Biochemist: The target is a bacterial protein containing a double zinc ribbon domain.

Target sequence: MKLISNFGRNCMDLIFPPVCGVCGVKLAVGSDDKMCSGCMAEIRFLRHPLCPVCGVEQIGQEGRGHLCGECLRLPPPYDVARSLVRYETAVRQLVHKLKYGGDTFVIGALADIIGGCDLSLFADCQWIVPVPLHLERLRARGLNQAATLARLFFSGREQAIRPDGLVRVRRTVAQTELRGIDRRKNLRNAFHPGSGFDLEKSIICLVDDVFTTGTTVSECSRVLKKHGAGAVKVLTLARAGIAR

Starting binder: MSLRELFDSNDDYLDDEDMEELVEEIDEEIKEANREGDMERVYSLDDLLFAIQEYYNGASFETLEDVFEEFFENN

Folding the sequences together gives this model.
């Protein structure tokens, strides 16, 4: 039934043409592509040299990077962080759309980007833990973007994904009584490991959508390490800004 | 209440309720920007959401303020 299947698909494309998951431009009838060539050309993959800890891009020859100034000044609690692409143009659009659950075209476009990347650095991770949503309004929008990305990054390893592997906890101190130093203390312990898995000496992949200042993934990593994790490796889709 | 007014109503500290009010207003502005097709404004508003998330998780108020003031200067 090849002819009937191809004919039916091409007829549907004439009525409901496939569109770019980023910009919405119509794609060729019968195409399996999820992005137009223009949007794909806008994707900027992070390339070595990278800081061996935080993964920020560095100027220089390809090869081994050096610790960046920020990691020298204040070493993060995670062991390594990597982002796949720069948070620019087409990637900003995909991340924005993902906040609302991500339709088939958005998920397909992300899968194509991820499929072009070498994730072997994370192959030894025993547990995959998405950064949990915070603030009631952000959670009400739809699916946890980090959980969705974890399933895309680690297709075939869904049993290692712990969507509740970190949870937010209520603070026990009334916020109206907080003062300067007390405010910083109150922000600590905003996360706690979930039940039902053993952190002791484990290698954790912590997943988020965008690495910005690294504060969120650092706090999550500190909590995991405090509770016995042997190593924490951070994986994000995108990285915002460039520290030099 | 405008986004500027909501942000400026607090002195160097935002509690959880303040941040939720900012997020709600940012969401409304995102909806308007999407209806108008103003994607550059959508992306700028998304940057505010990321800054709030980082602040909630321990980033300094100065870092949050820098992002908001840049937004206000360009919008």
């Amino acid at each position: 039934m090849k002819l009937i299947s191809n004919f039916g698909r091409n007829c549907m494309d004439l009525i409901f043409p496939p569109v770019c998951g980023v910009c919405g431009v119509k794609l060729a009838v019968g195409s399996d592509d999820k992005m137009c060539s223009g949007c794909m050309a806008e994707i900027r993959f992070l390339r070595h040299p990278l800081c061996p800890v935080c993964g920020v891009e560095q100027i220089g020859q390809e090869g081994r990077g050096h610790l960046c100034g920020e990691c020298l000044r204040l070493p993060p609690p995670y062991d390594v962080a990597r982002s796949l692409v720069r948070y620019e143009t087409a990637v900003r659009q995909l991340v924005h759309k993902l906040k609302y659950g991500g339709d088939t075209f958005v998920i397909g476009a992300l899968a194509d980007i991820i499929g072009g990347c070498d994730l072997s650095l994370f192959a030894d991770c025993q547990w995959i833990v998405p950064v949990p949503l915070h603030l009631e309004r952000l959670r009400a929008r739809g699916l946890n973007q980090a959980a969705t990305l974890a399933r895309l990054f680690f297709s075939g390893r869904e049993q290692a994904i712990r969507p509740d592997g970190l949870v937010r906890v209520r603070r026990t101190v009334a916020q109206t009584e907080l003062r300067g130093i007390d405010r910083r203390k109150n922000l600590r312990n905003a996360f706690h490991p979930g039940s039902g898995f053993d952190l002791e000496k484990s290698i954790i992949c912590l997943v988020d959508d965008v690495f910005t200042t690294g504060t969120t993934v650092s706090e999550c990593s500190r909590v995991l390490k405090k509770h016995g994790a042997g190593a924490v490796k951070v994986l994000t889709l995108a990285r915002a800004g460039i520290a030099r | 209440m405008s986004l500027r007014e909501l942000f400026d109503s607090n002195d160097d500290y935002l509690d959880d309720e303040d941040m939720e009010e900012l997020v709600e207003e940012i969401d409304e502005e995102i909806k308007e920007a999407n209806r108008e097709g103003d994607m550059e404004r959508v992306y700028s508003l998304d940057d505010l959401l990321f800054a709030i998330q980082e602040y909630y998780n321990g980033a300094s108020f100065e870092t949050l303020e820098d992002v908001f003031e840049e937004f206000f200067e360009n919008n």

What is the site like?

Structural biologist: It is rich in arginine, lysine and histidine, and includes a threonine-rich stretch from Thr212 to Thr216. The acidic binder meets it mainly through helices 2 and 3. Every structure and binding outcome here is computed, with nothing measured.

Biochemist: What does Y43K/L49D do in round one?

Structural biologist: It brings a large predicted loss. In helix 3, the binder's Tyr43 lies against the target's Arg92 and Gln93, hydrogen-bonding to both, while Leu49 only grazes the site. The variant has no reliable placement, perhaps because lysine puts positive charge beside Arg92. The starting design remains the incumbent.

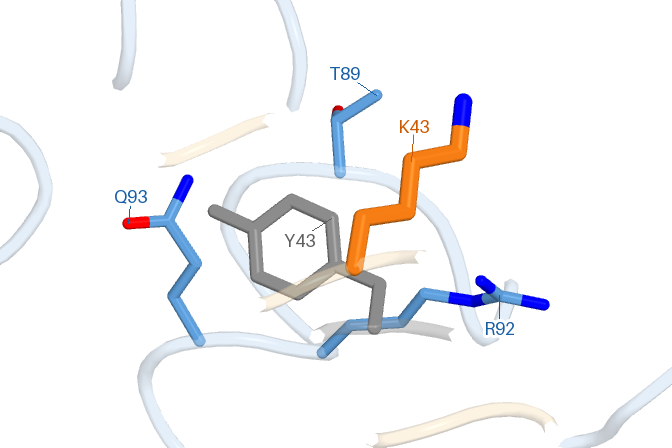
Y43K near the target's Arg92 and Gln93, with the old side chain gray, the new one orange and target residues blue. Here and below, any dashes link polar atoms that lie close in one sampled model; the text counts only contacts that most of the models share.

Biochemist: And Y13E/L49I/Q53S?

Structural biologist: Predicted binding is much weaker. The binder's loop residue Tyr13 rests on the target's Arg183, and Gln53 on His134. Serine may be too short to reach that histidine, but the docking is too uncertain to tell.

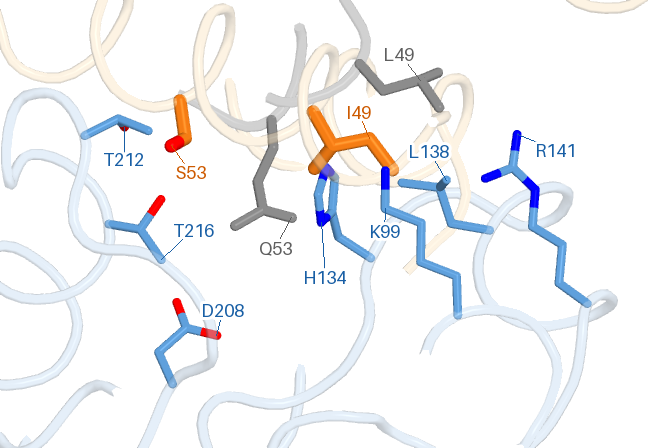
Q53S and L49I with the target's Lys99, His134 and Leu138.

Biochemist: How does E54S/N57H fare?

Structural biologist: It underperforms badly in silico. The binder's Glu54 hydrogen-bonds to the target's Thr212, Thr213 and Thr216 and the backbone from Thr213 to Thr215, while Asn57 bonds to Arg168 and Thr216. Shortening one and enlarging the other probably dismantles this network, and no dependable pose remains.

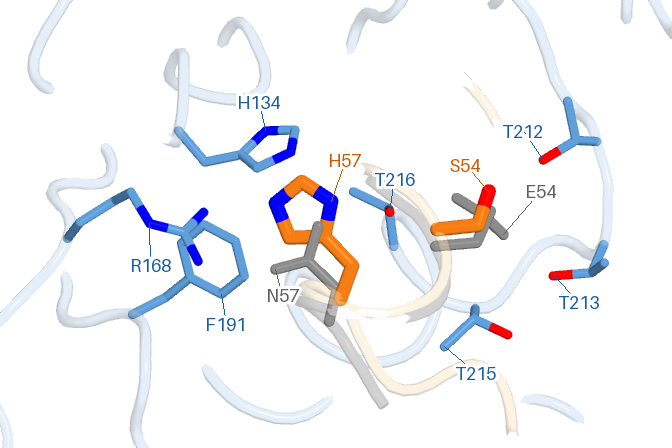
E54S and N57H with the target's Arg168, Thr212 and Thr216.

Biochemist: What about E20S/E24G/D46E?

Structural biologist: That is a predicted loss. Binder position 20 stays marginal, but Gly24 gives up the salt bridge to the target's Arg137, and glycine tends to destabilize helices. Glu46 keeps the aspartate's bonds to His96 and Lys99 without its packing on His96. The binder's Glu54 also loses backbone bonds to Thr213 and Gly214.

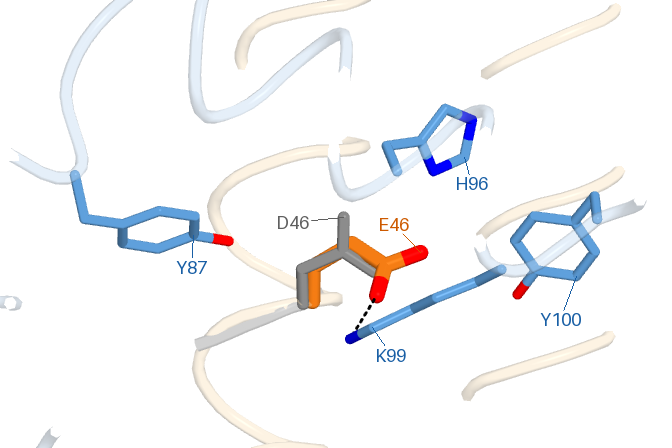
D46E beside the target's His96 and Lys99.

Biochemist: Round five is F50N/I52N/E54L.

Structural biologist: Predicted binding is far weaker, with no credible complex. The binder's Phe50 nestles against the target's Tyr87, Asp209, Val210 and Thr212, a surface asparagine would cover poorly. Ile52 only brushes Leu135, but leucine at 54 cannot make the glutamate's hydrogen bonds.

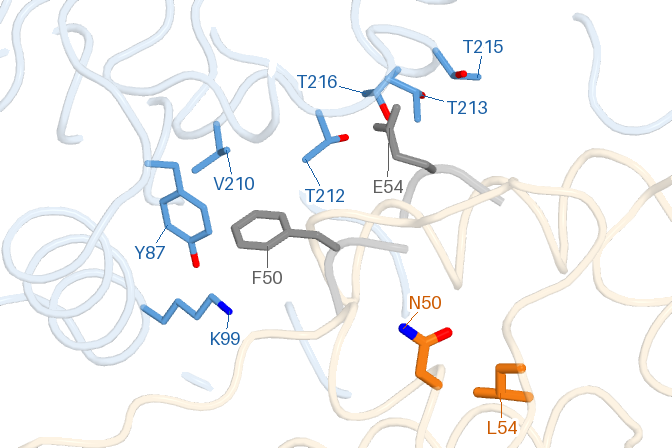
F50N and E54L with the target's Tyr87, Val210 and Thr212.

Biochemist: What comes of Y43F/D47P/Y56L?

Structural biologist: A large predicted loss, with the docking unresolved. The binder's Asp47 pairs with the target's Arg92, and Tyr56 lies against His134, Leu135 and Arg168. Proline removes the charge and could kink helix 3, though the other substitutions may contribute.

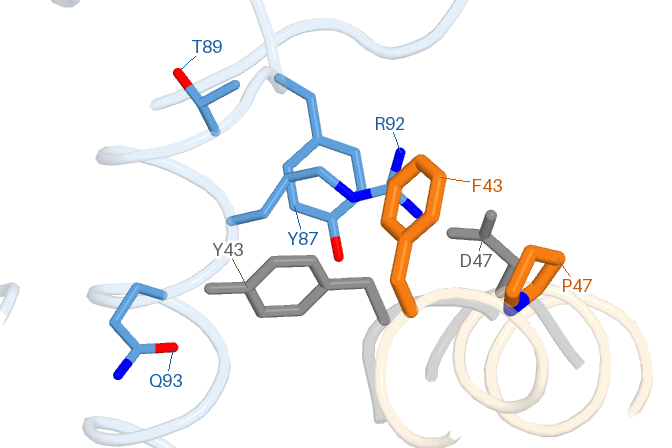
Y43F and D47P near the target's Arg92 and Gln93.

Biochemist: And E20N/N34H/Q53F?

Structural biologist: It underperforms heavily in silico. The binder's Glu20 and Asn34, in helix 2, hardly meet the target. Phenylalanine at 53 might crowd the target's His134, but there is no trustworthy pose to confirm that.

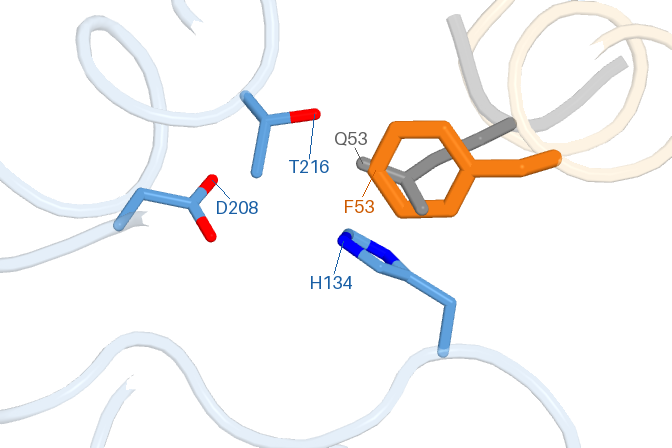
Q53F beside the target's His134, Asp208 and Thr216.

Biochemist: Where does Y43S/I52M/A59N land?

Structural biologist: Predicted binding is much weaker, and placement is uncertain. Serine strips the ring that meets the target's Arg92 and Gln93. The binder's Ala59, in a loop, sits against Thr215, where asparagine may be too bulky.

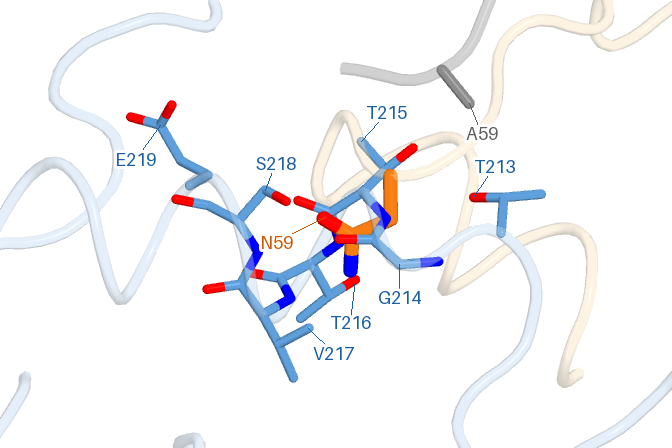
A59N near the target's Thr215 and Glu219.

Biochemist: Next is Y13F/E20I/L49I.

Structural biologist: The predicted loss is large, with no settled pose. The old contacts explain little: only the binder's Tyr13 has a firm partner, the target's Arg183, and phenylalanine retains the ring.

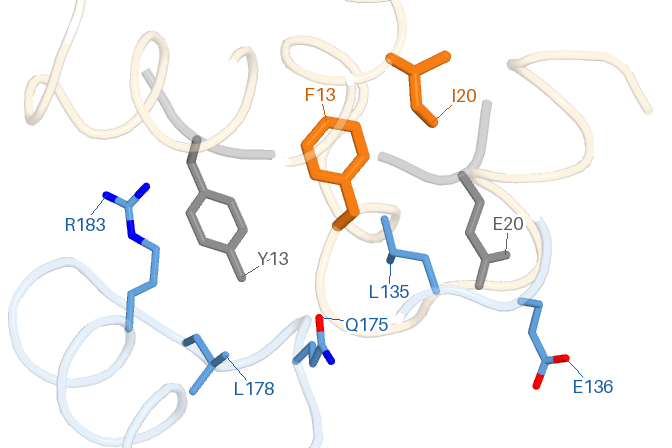
Y13F and E20I with the target's Glu136 and Arg183.

Biochemist: What happens with D16Y/Y43Q/Y56W?

Structural biologist: It underperforms severely in silico and finds no convincing fit. The binder's Asp16, in helix 2, loses the charge that pairs with the target's Arg171. Position 43 also loses its ring, and tryptophan may overfill the space by His134 and Arg168.

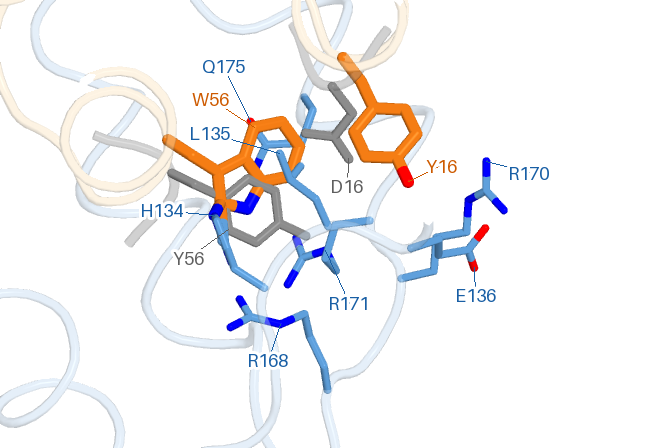
D16Y and Y56W with the target's His134, Arg168 and Arg171.

Biochemist: And D16G/E54Q?

Structural biologist: Predicted binding is far weaker, without a reliable pose. Glycine cannot bridge to the target's Arg171. Glutamine keeps the length of the binder's Glu54 but swaps an oxygen for a hydrogen-bond donor, probably a poor match for backbone NH groups.

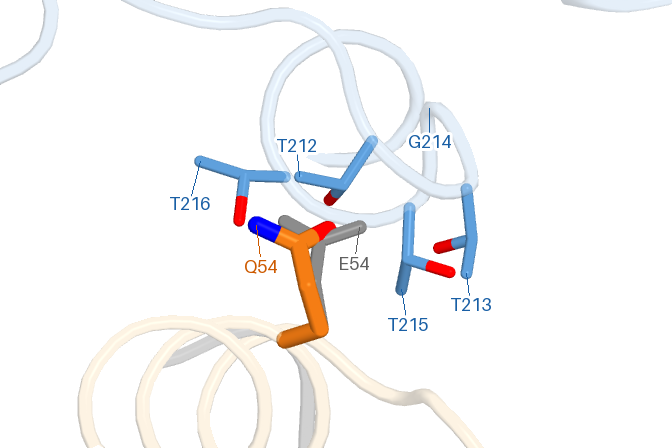
E54Q beside the target's Thr212 to Thr216.

Biochemist: Round twelve is D46H/T63K.

Structural biologist: That gives a large predicted loss and uncertain docking. Histidine lacks the charge that the binder's Asp46 offers the target's Lys99. Thr63, in helix 4, only skims Thr213, but lysine there further reduces the binder's net negative charge.

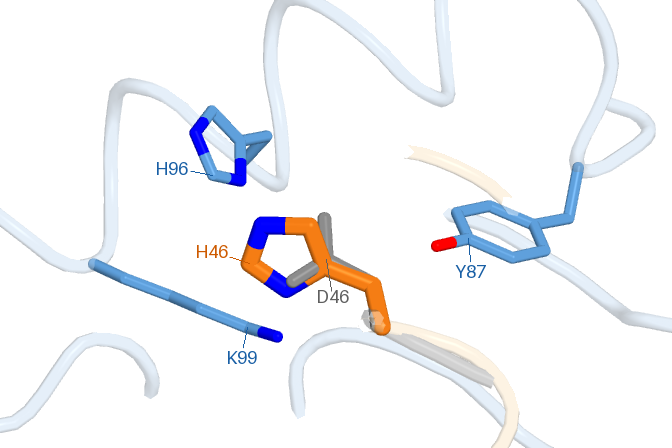
D46H with the target's His96 and Lys99.

Biochemist: How about D16M/E54D?

Structural biologist: It underperforms by a wide margin in silico, with no clear pose. Aspartate preserves the binder's charge at 54 but may fall short of the target's threonines. Methionine also removes the Arg171 salt bridge, so the causes cannot be separated.

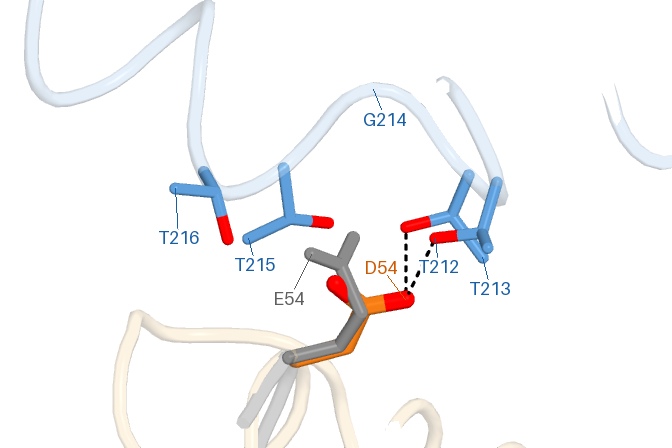
E54D beside the target's Thr212 to Thr216.

Biochemist: What does D27E/D66R do?

Structural biologist: It yields a predicted gain and becomes the incumbent. In helix 2, the longer Glu27 pairs with the target's Arg137 in place of Arg141, and the binder's Val23 shifts from Leu138 to Leu135. Arg66, in helix 4, brushes the target's Ala243 and Arg244, where aspartate had no lasting contact. Neither substitution can be credited alone.

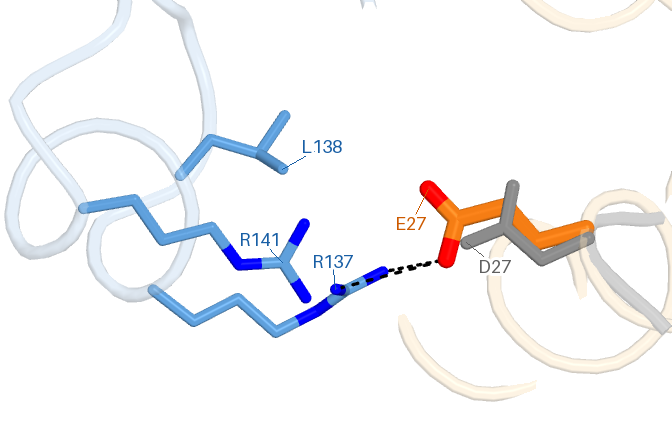
D27E with the target's Arg137, Leu138 and Arg141.

Biochemist: And I30D/Y43F/F61Y on that incumbent?

Structural biologist: Predicted binding is much weaker, with no dependable placement. The binder's Tyr43 loses the hydroxyl available to bond with the target's Gln93. Ile30 only grazes His96 and Tyr100, and Phe61 has no regular partner, so those substitutions might instead disturb the binder's fold.

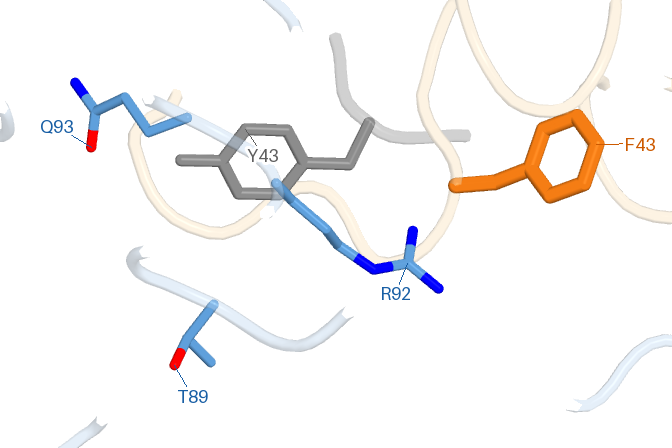
Y43F near the target's Thr89, Arg92 and Gln93.

Biochemist: What about Y13F/Y43F/L49E?

Structural biologist: It outperforms the incumbent in silico and replaces it. Unlike leucine, the binder's Glu49 forms a salt bridge with the target's Lys99. Phe43 still lies against Arg92 and Gln93 without the hydrogen bond, so the earlier losses with Y43F probably reflect its companions. Phe13 leaves Arg183, the binder's Asp16 and Glu20 pair with Arg170, and Asn34 drops a bond to His96. The new salt bridges plausibly help, though no substitution is isolated.

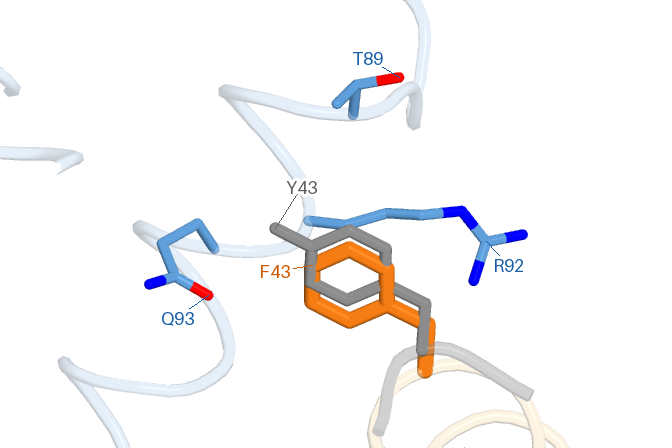
Y43F beside the target's Arg92 and Gln93.

Biochemist: And V42I/Y56L?

Structural biologist: It is a large predicted loss, so the incumbent stands. The binder's Val42 touches the target's His96, while Tyr56 rests on His134 and Arg168 and makes a backbone hydrogen bond with Arg171. Isoleucine may crowd the first contact, or leucine underfill the second, but the pose is too doubtful to say.

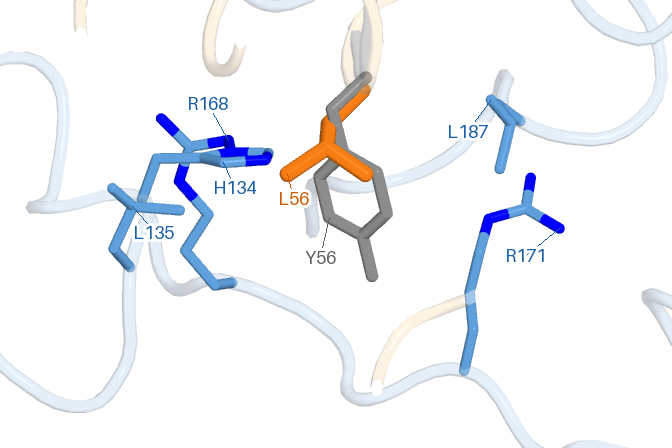
Y56L with the target's His134, Arg168 and Arg171.

Biochemist: Which design is best overall?

Structural biologist: The one from round sixteen, carrying Y13F/D27E/Y43F/L49E/D66R. Its predicted binding is far stronger than the starting design's, and its interface is confidently modelled.

Final binder: MSLRELFDSNDDFLDDEDMEELVEEIEEEIKEANREGDMERVFSLDDLEFAIQEYYNGASFETLERVFEEFFENN

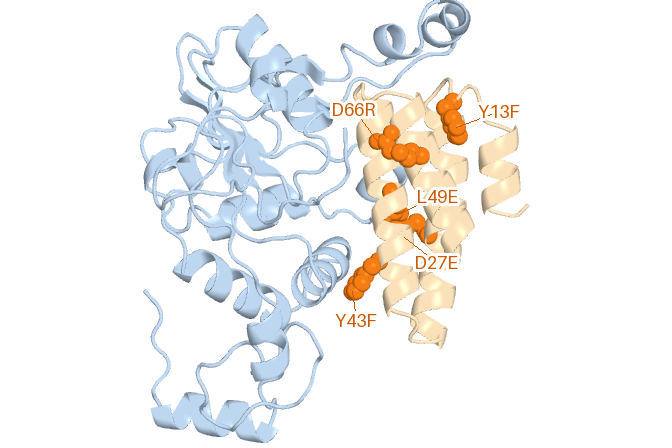
The final complex, with the target pale blue, the binder pale orange and side chains that differ from the start as orange spheres.

Biochemist: So what does this target want from a binder?

Structural biologist: The predictions favor acidic side chains facing its basic ones. In the final model, the binder's Asp16 and Glu20 pair with the target's Arg170, Glu24 with Arg137, Glu27 with Arg141 again, Asp47 with Arg92, and Asp46 and Glu49 with Lys99.

Helix 3 carries the center of the interface. It appears to need glutamate at 54 for the threonine-rich stretch, asparagine at 57 for Arg168 and Thr216, glutamine at 53 against His134, and aromatic rings at 43, 50 and 56, with the hydroxyl at 43 dispensable.

The predictions argue against replacing Glu54 even with close relatives, neutralizing Asp16 or Asp46, removing those rings, or putting proline or glycine into the contacting helices. Because every round combines substitutions, these preferences at single positions remain inferences.